# Reading a nanobody's interface with a bacterial protein

The target was a bacterial protein known as proteic killer suppression protein, or possibly one domain of it.

Target sequence: MIKSFADKQTQELYSKGKSKKFPADVAPRAARKLEYVDLAVQLEDLKVPPGNRLHPLSGNRQGQHAISINDQWRICFRFEDGDAYEVEVCDYH

Starting nanobody: EVQLVESGGGQVETGGSLRLSCQASGSGFERYRFAWFRQRPGKEREFVATIIVPLGVITYGSSVKGRFTISRDNAKSTVYLQMNSLKPEDTAVYYCYAHYGLKESWGQGTQVTVSS

Predicted complex (target, then binder):
């Protein structure tokens, strides 16, 4: 279950299913992927579908994981004891 | 929100089988995570099985793995628990559980009694 968001824009997108803060082609897919993060009970659940490309993050995001929305966008989060924290829809560099 | 109604509980002999059903009412069945939990006499509620419908991911508790099968029928908005090779320690109230959108729903429970 998602227990916290890293920003208000991600929280609004999840709560309303849409947001003007994200590209129109990204927002629906991001909202769907946020639902997957909320539904997961273990990190391995997010290996499906394979397009999620679940992977750990490093550097200043050490201890976080990501799943892909598309080539430019991802969801970053910390996963602990079946819950997701600091959930954020992020642009790739 | 979803409302959950369990059915199919009853009394069965050791080695027998039962199939539990959980009828979900409301929209969005295909977006939910469903689970079965049970509460044995004098024990805390414990995890039995889960299905994450949009991902197709299924997980079982270690004490039921290989004996119980969770499934769903999207057209009927129903989740099932097929219980085979039942043992006296499977005697419990079985609860259907649903999660979506930061919300949880519980059924009222159905009694399963396995006699030796």
């Amino acid at each position: 279950m998602i227990k916290s968001f890293a920003d208000k824009q991600t929280q609004e997108l999840y709560s309303k299913g849409k947001s003007k803060k994200f590209p129109a082609d990204v927002a629906p897919r991001a909202a769907r992927k946020l639902e997957y993060v909320d539904l997961a009970v273990q990190l391995e659940d997010l290996k499906v579908p394979p397009g999620n490309r679940l992977h750990p993050l490093s550097g200043n995001r050490q201890g976080q994981h990501a799943i892909s929305i598309n080539d430019q966008w991802r969801i970053c989060f910390r996963f602990e004891d079946g819950d997701a924290y600091e959930v954020e829809v992020c642009d790739y560099h | 929100e979803v409302q959950l109604v369990e059915s199919g509980g009853g009394q069965v002999e050791t080695g027998g089988s039962l199939r539990l059903s959980c009828q979900a009412s409301g929209s969005g069945f295909e977006r939910y995570r469903f689970a079965w939990f049970r509460q044995r006499p004098g024990k805390e509620r414990e995890f039995v099985a889960t299905i994450i419908v949009p991902l197709g991911v299924i997980t079982y508790g270690s004490s039921v793995k290989g004996r119980f099968t969770i499934s769903r029928d999207n057209a009927k908005s129903t989740v099932y628990l097929q219980m085979n090779s039942l043992k006296p320690e499977d005697t419990a109230v079985y609860y259907c559980y649903a999660h979506y959108g930061l919300k949880e729903s519980w059924g009222q429970g159905t009694q399963v009694t396995v006699s030796s």

The site combined the target's N-terminus, the helical residues Tyr14 and Ser15, and a stretch of helix and loop from Arg32 to Pro49. Numbering runs sequentially along each chain and follows no antibody scheme.

Each round made one mutation in the parent, the best design up to that point. Nothing was measured in a lab: all structures and effects on binding are a model's predictions.

## Facing Glu35, Asp38 and Leu39

Round 1 put phenylalanine in place of His99 in the nanobody's CDR3, and predicted affinity fell sharply. The histidine had rested against the target's Met1, Asp38 and Leu39 and hydrogen-bonded to Asp38. The variant could not be placed reliably on the target, perhaps because phenylalanine's ring offers no hydrogen-bonding nitrogen.

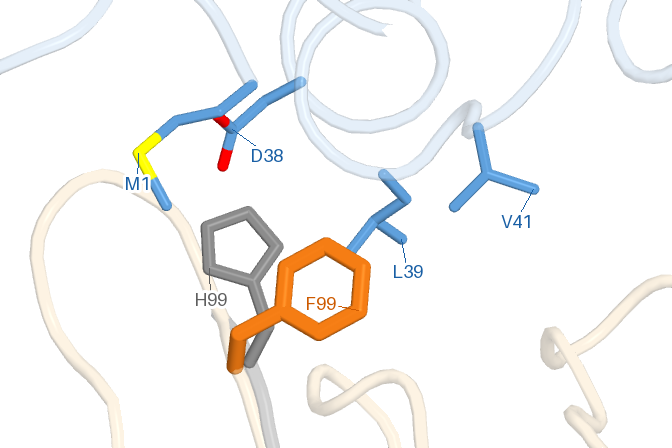
Phenylalanine (orange) in place of His99 (gray), overlaid on the parent's pose, with the target's Met1, Asp38, Leu39 and Val41 in blue. The close-ups each come from a single predicted structure, whose polar contacts are dashed; some don't hold up in repeat predictions, and the text doesn't count them.

In round 2, tryptophan in place of Arg31 in CDR1 was predicted to weaken binding greatly. The arginine had formed a salt bridge with the target's Glu35. A bulky, neutral ring cannot supply that charge pairing, which may explain why no dependable binding pose emerged.

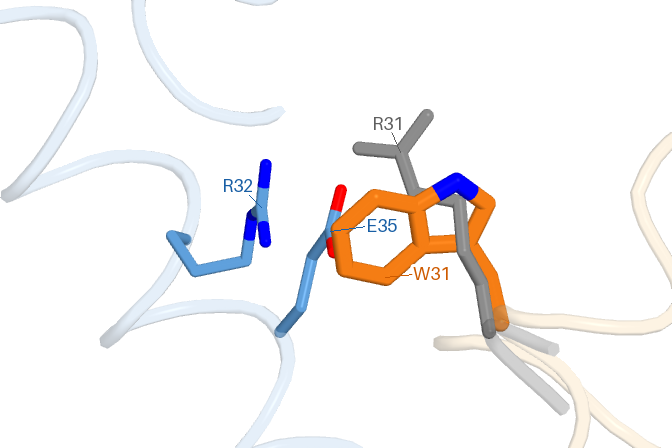
Tryptophan in place of Arg31, overlaid on the parent's pose near the target's Arg32 and Glu35.

Round 3 tried leucine in place of Ile52 in CDR2, with a large fall in predicted affinity. Isoleucine had nestled against the target's Leu39 and Asp45, whereas the variant's position was uncertain. Leucine is the same size but branches farther from the backbone, so shape seemed to matter.

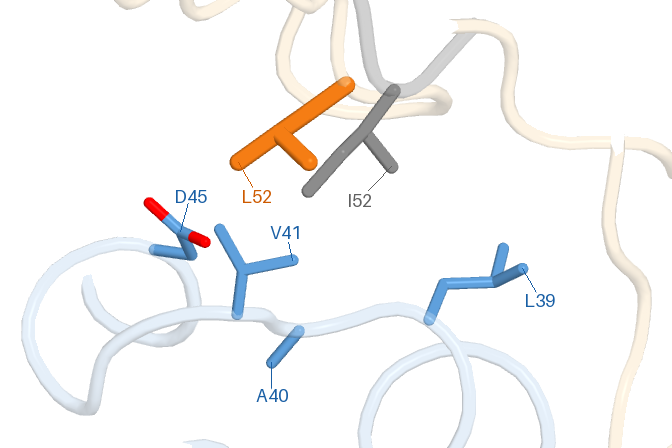
Leucine in place of Ile52, overlaid on the parent's pose by the target's Leu39, Ala40, Val41 and Asp45.

Valine in place of Ile52, in round 4, was also predicted to weaken binding severely, and it gave no convincing complex. Valine keeps isoleucine's branching but is a carbon shorter, possibly too short to fill the space beside the target's Leu39.

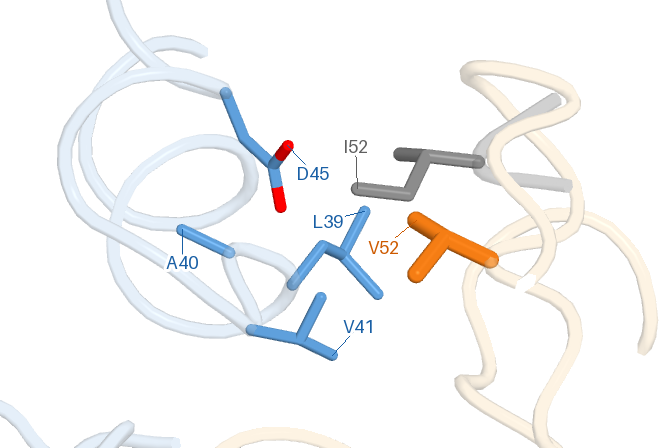
Valine in place of Ile52, with the target's Leu39, Ala40, Val41 and Asp45.

## CDR1 and the flanks of the site

Round 5 put leucine in place of Gly28 in CDR1, and predicted affinity rose. Neither residue made lasting contact with the target, so direct contacts did not explain the gain. Replacing a flexible glycine may have steadied the loop that carries Arg31. This variant became the parent, and later rounds kept Leu28.

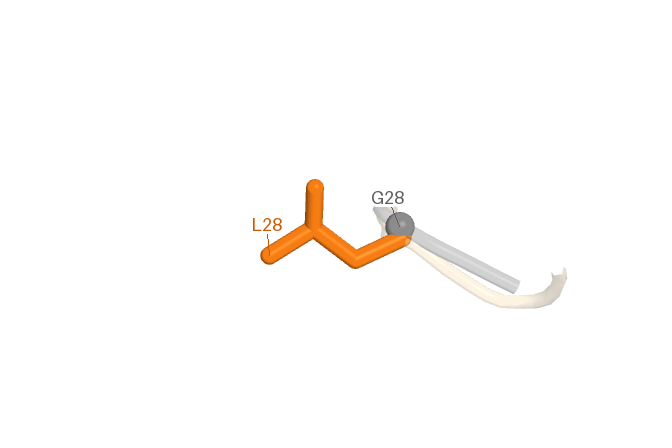
Leucine in place of Gly28, with no target residue near enough to draw.

With aspartate in place of Leu55 in CDR2, round 6 saw predicted affinity fall steeply. Leucine had lain against the ring of the target's Tyr36, and the variant had no reliable pose. A short, charged side chain was probably a poor partner for that aromatic surface.

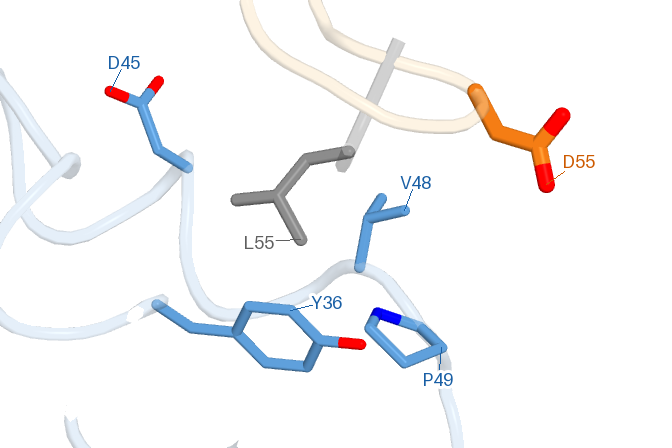
Aspartate in place of Leu55, overlaid on the parent's pose near the target's Tyr36, Asp45, Val48 and Pro49.

In round 7, asparagine in place of the nanobody's Arg31 was predicted to weaken binding substantially. Again the complex was uncertain. Asparagine is polar but lacks arginine's reach and charge, so this result, like tryptophan's, suggested that the salt bridge to the target's Glu35 mattered.

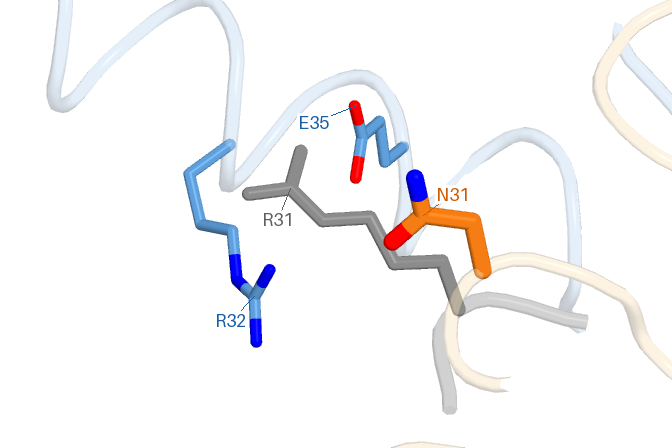
Asparagine in place of Arg31, overlaid on the parent's pose beside the target's Arg32 and Glu35.

Round 8 placed phenylalanine in place of Leu102 in CDR3, and predicted affinity fell. Leucine had touched the target's Ile2 and Tyr14, while its backbone hydrogen-bonded to Asp38. Phenylalanine kept Tyr14 and reached Phe5 and Ser15, but gave up Ile2 and that bond.

The nanobody's His99 also lost its contact with Leu39 and its hydrogen bond to the Asp38 backbone. The larger ring seemed to shift the loop, costing more than its new contacts returned.

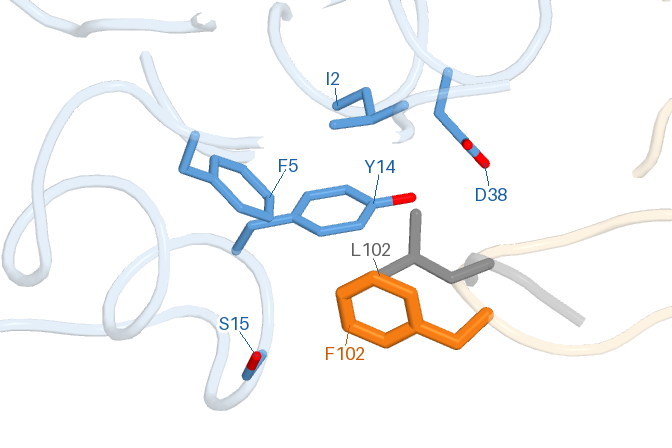
Phenylalanine in place of Leu102, among the target's Ile2, Phe5, Tyr14, Ser15 and Asp38.

## Around Leu39, Met1 and Tyr36

Phenylalanine in place of the nanobody's Ile52 came in round 9 and was predicted to weaken binding drastically. The fit against the target's Leu39 and Asp45 gave way to an uncertain pose. Smaller, rearranged and larger hydrophobic side chains had now all fared badly, suggesting a space closely matched to isoleucine.

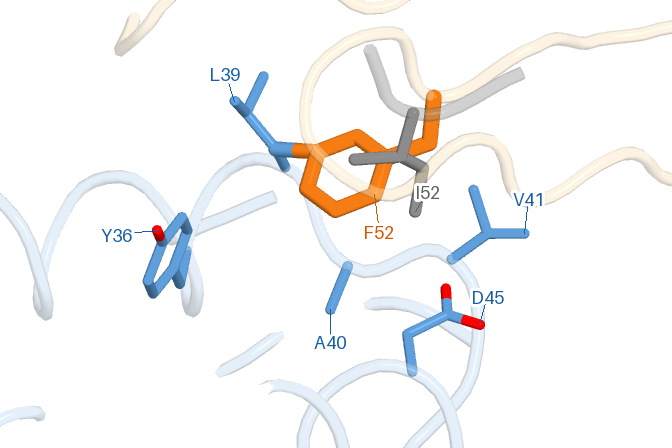
Phenylalanine in place of Ile52, with the target's Tyr36, Leu39, Ala40, Val41 and Asp45.

Round 10 repeated phenylalanine in place of His99, now in the Leu28 parent, and predicted affinity again fell a long way. Here histidine had hydrogen-bonded to both the side chain and backbone of the target's Asp38. The variant could not be positioned with confidence, so Leu28 did not appear to compensate.

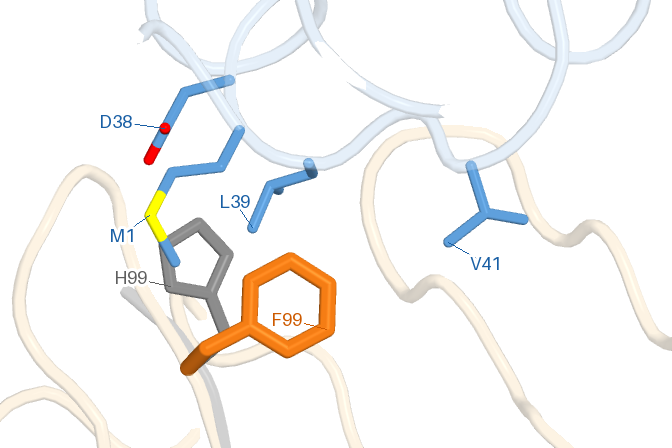
Phenylalanine in place of His99, overlaid on the Leu28 parent's pose with the target's Met1, Asp38, Leu39 and Val41.

In round 11, phenylalanine in place of Pro54 in CDR2 brought a large fall in predicted affinity. Proline had sat against the target's Leu39, and without it no clear pose emerged. The mutation both added bulk and removed a backbone constraint, and either could have been responsible.

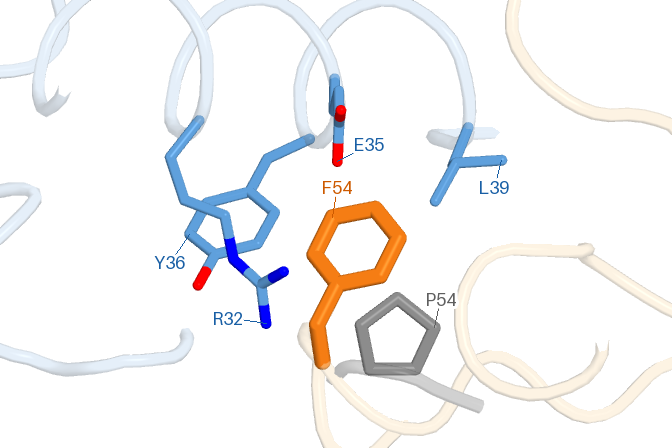
Phenylalanine in place of Pro54, overlaid on the parent's pose near the target's Arg32, Glu35, Tyr36 and Leu39.

Round 12 tried methionine in place of the nanobody's His99, which was predicted to weaken binding heavily. A flexible side chain might have adapted to the target's Met1 and Leu39, yet the complex was unreliable. Like phenylalanine, methionine cannot reproduce histidine's hydrogen bonding to Asp38, the likeliest shared cause.

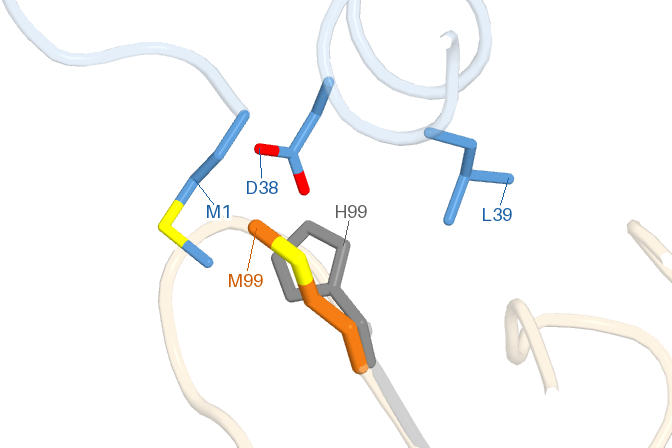
Methionine in place of His99, overlaid on the parent's pose by the target's Met1, Asp38 and Leu39.

Predicted affinity fell sharply in round 13, with tryptophan in place of Tyr97 at the base of CDR3. The tyrosine had no consistent target contact, so lost contacts did not account for the variant's uncertain placement. The bigger ring may have disturbed the loop's footing.

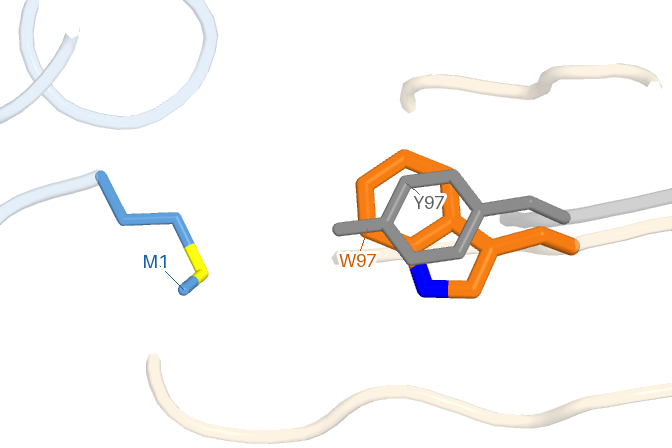
Tryptophan in place of Tyr97, with the target's Met1.

Round 14 put tyrosine in place of the nanobody's Leu55 and was predicted to weaken binding greatly. Although tyrosine could in principle stack with the target's Tyr36, no trustworthy pose resulted. Together with the aspartate result, this pointed to a preference for a nonpolar side chain of moderate size.

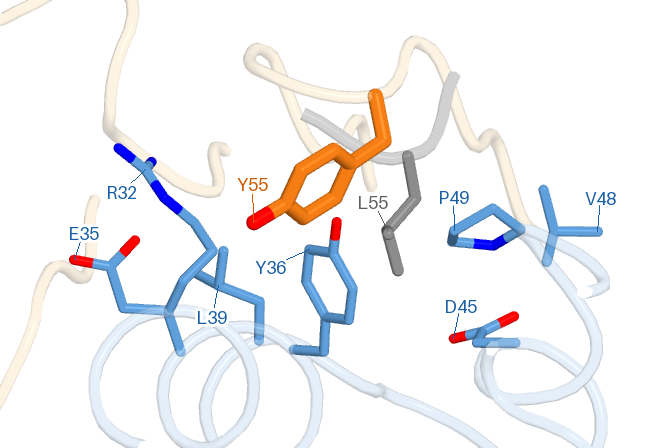
Tyrosine in place of Leu55, with the target's Arg32, Glu35, Tyr36, Leu39, Asp45, Val48 and Pro49.

## The edges of the interface

With histidine in place of Gly101 in CDR3, round 15 saw predicted affinity rise sharply. In the parent, glycine had only grazed the target's Tyr14 and Asp38. Histidine lay against Tyr14 and hydrogen-bonded to that residue's backbone, while its own backbone bonded to Asp38. A polar ring apparently suited this underused space, offering both surface contact and a hydrogen bond. The variant became the parent, carrying Leu28 and His101.

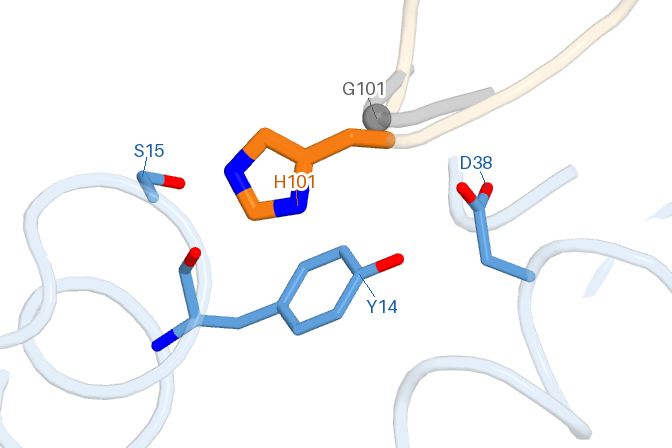
Histidine in place of Gly101, beside the target's Tyr14, Ser15 and Asp38.

Round 16 put phenylalanine in place of Tyr32 in CDR1, and predicted affinity was essentially unchanged. Both rings only brushed the target's Leu39, so the hydroxyl seemed to contribute little. The nanobody's Val57 lost contact with the target's Val48, at no evident cost. The parent was retained, with Tyr32.

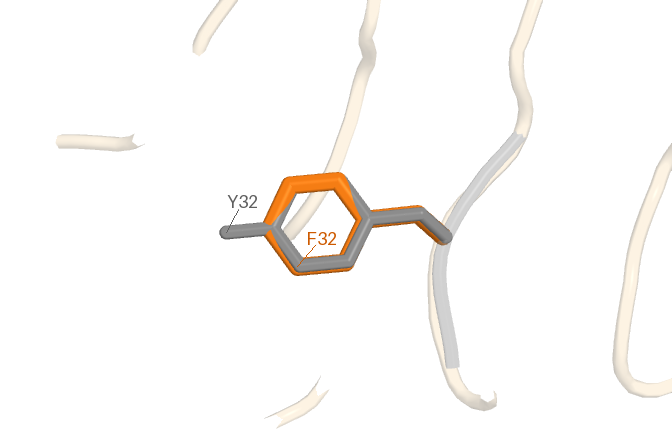
Phenylalanine in place of Tyr32, with no target residue within drawing range.

## What the target wants from a binder

The best design combined Leu28 and His101 and was predicted to bind far more strongly than the starting nanobody.

Final sequence: EVQLVESGGGQVETGGSLRLSCQASGSLFERYRFAWFRQRPGKEREFVATIIVPLGVITYGSSVKGRFTISRDNAKSTVYLQMNSLKPEDTAVYYCYAHYHLKESWGQGTQVTVSS

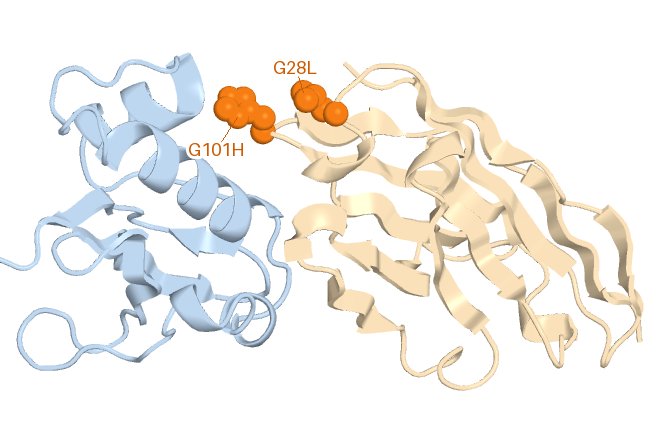
The whole final complex, with the target pale blue, the nanobody pale orange and the side chains changed from the start as orange spheres.

The predictions favored polar partners for the target's acidic residues: a long, positive Arg31 for Glu35, despite the like charge of the target's nearby Arg32, and a hydrogen-bonding His99 for Asp38. At the target's Tyr14, they favored a polar ring at nanobody position 101 with leucine beside it at 102. Away from the contact surface, they preferred leucine to glycine at 28.

Against the target's Leu39 and Tyr36, they favored the compact, nonpolar shapes of the nanobody's Ile52, Pro54 and Leu55. The nanobody's Arg33, Tyr100 and Glu104 also contacted the target, at Leu39 and Val41, Glu35, and Met1 respectively, but were never varied.

The changes to avoid, by these predictions, were removing the charge at 31, making 99 nonpolar, reshaping 52, adding a negative charge at 55, and putting bulkier aromatic rings at 54, 55, 97 or 102.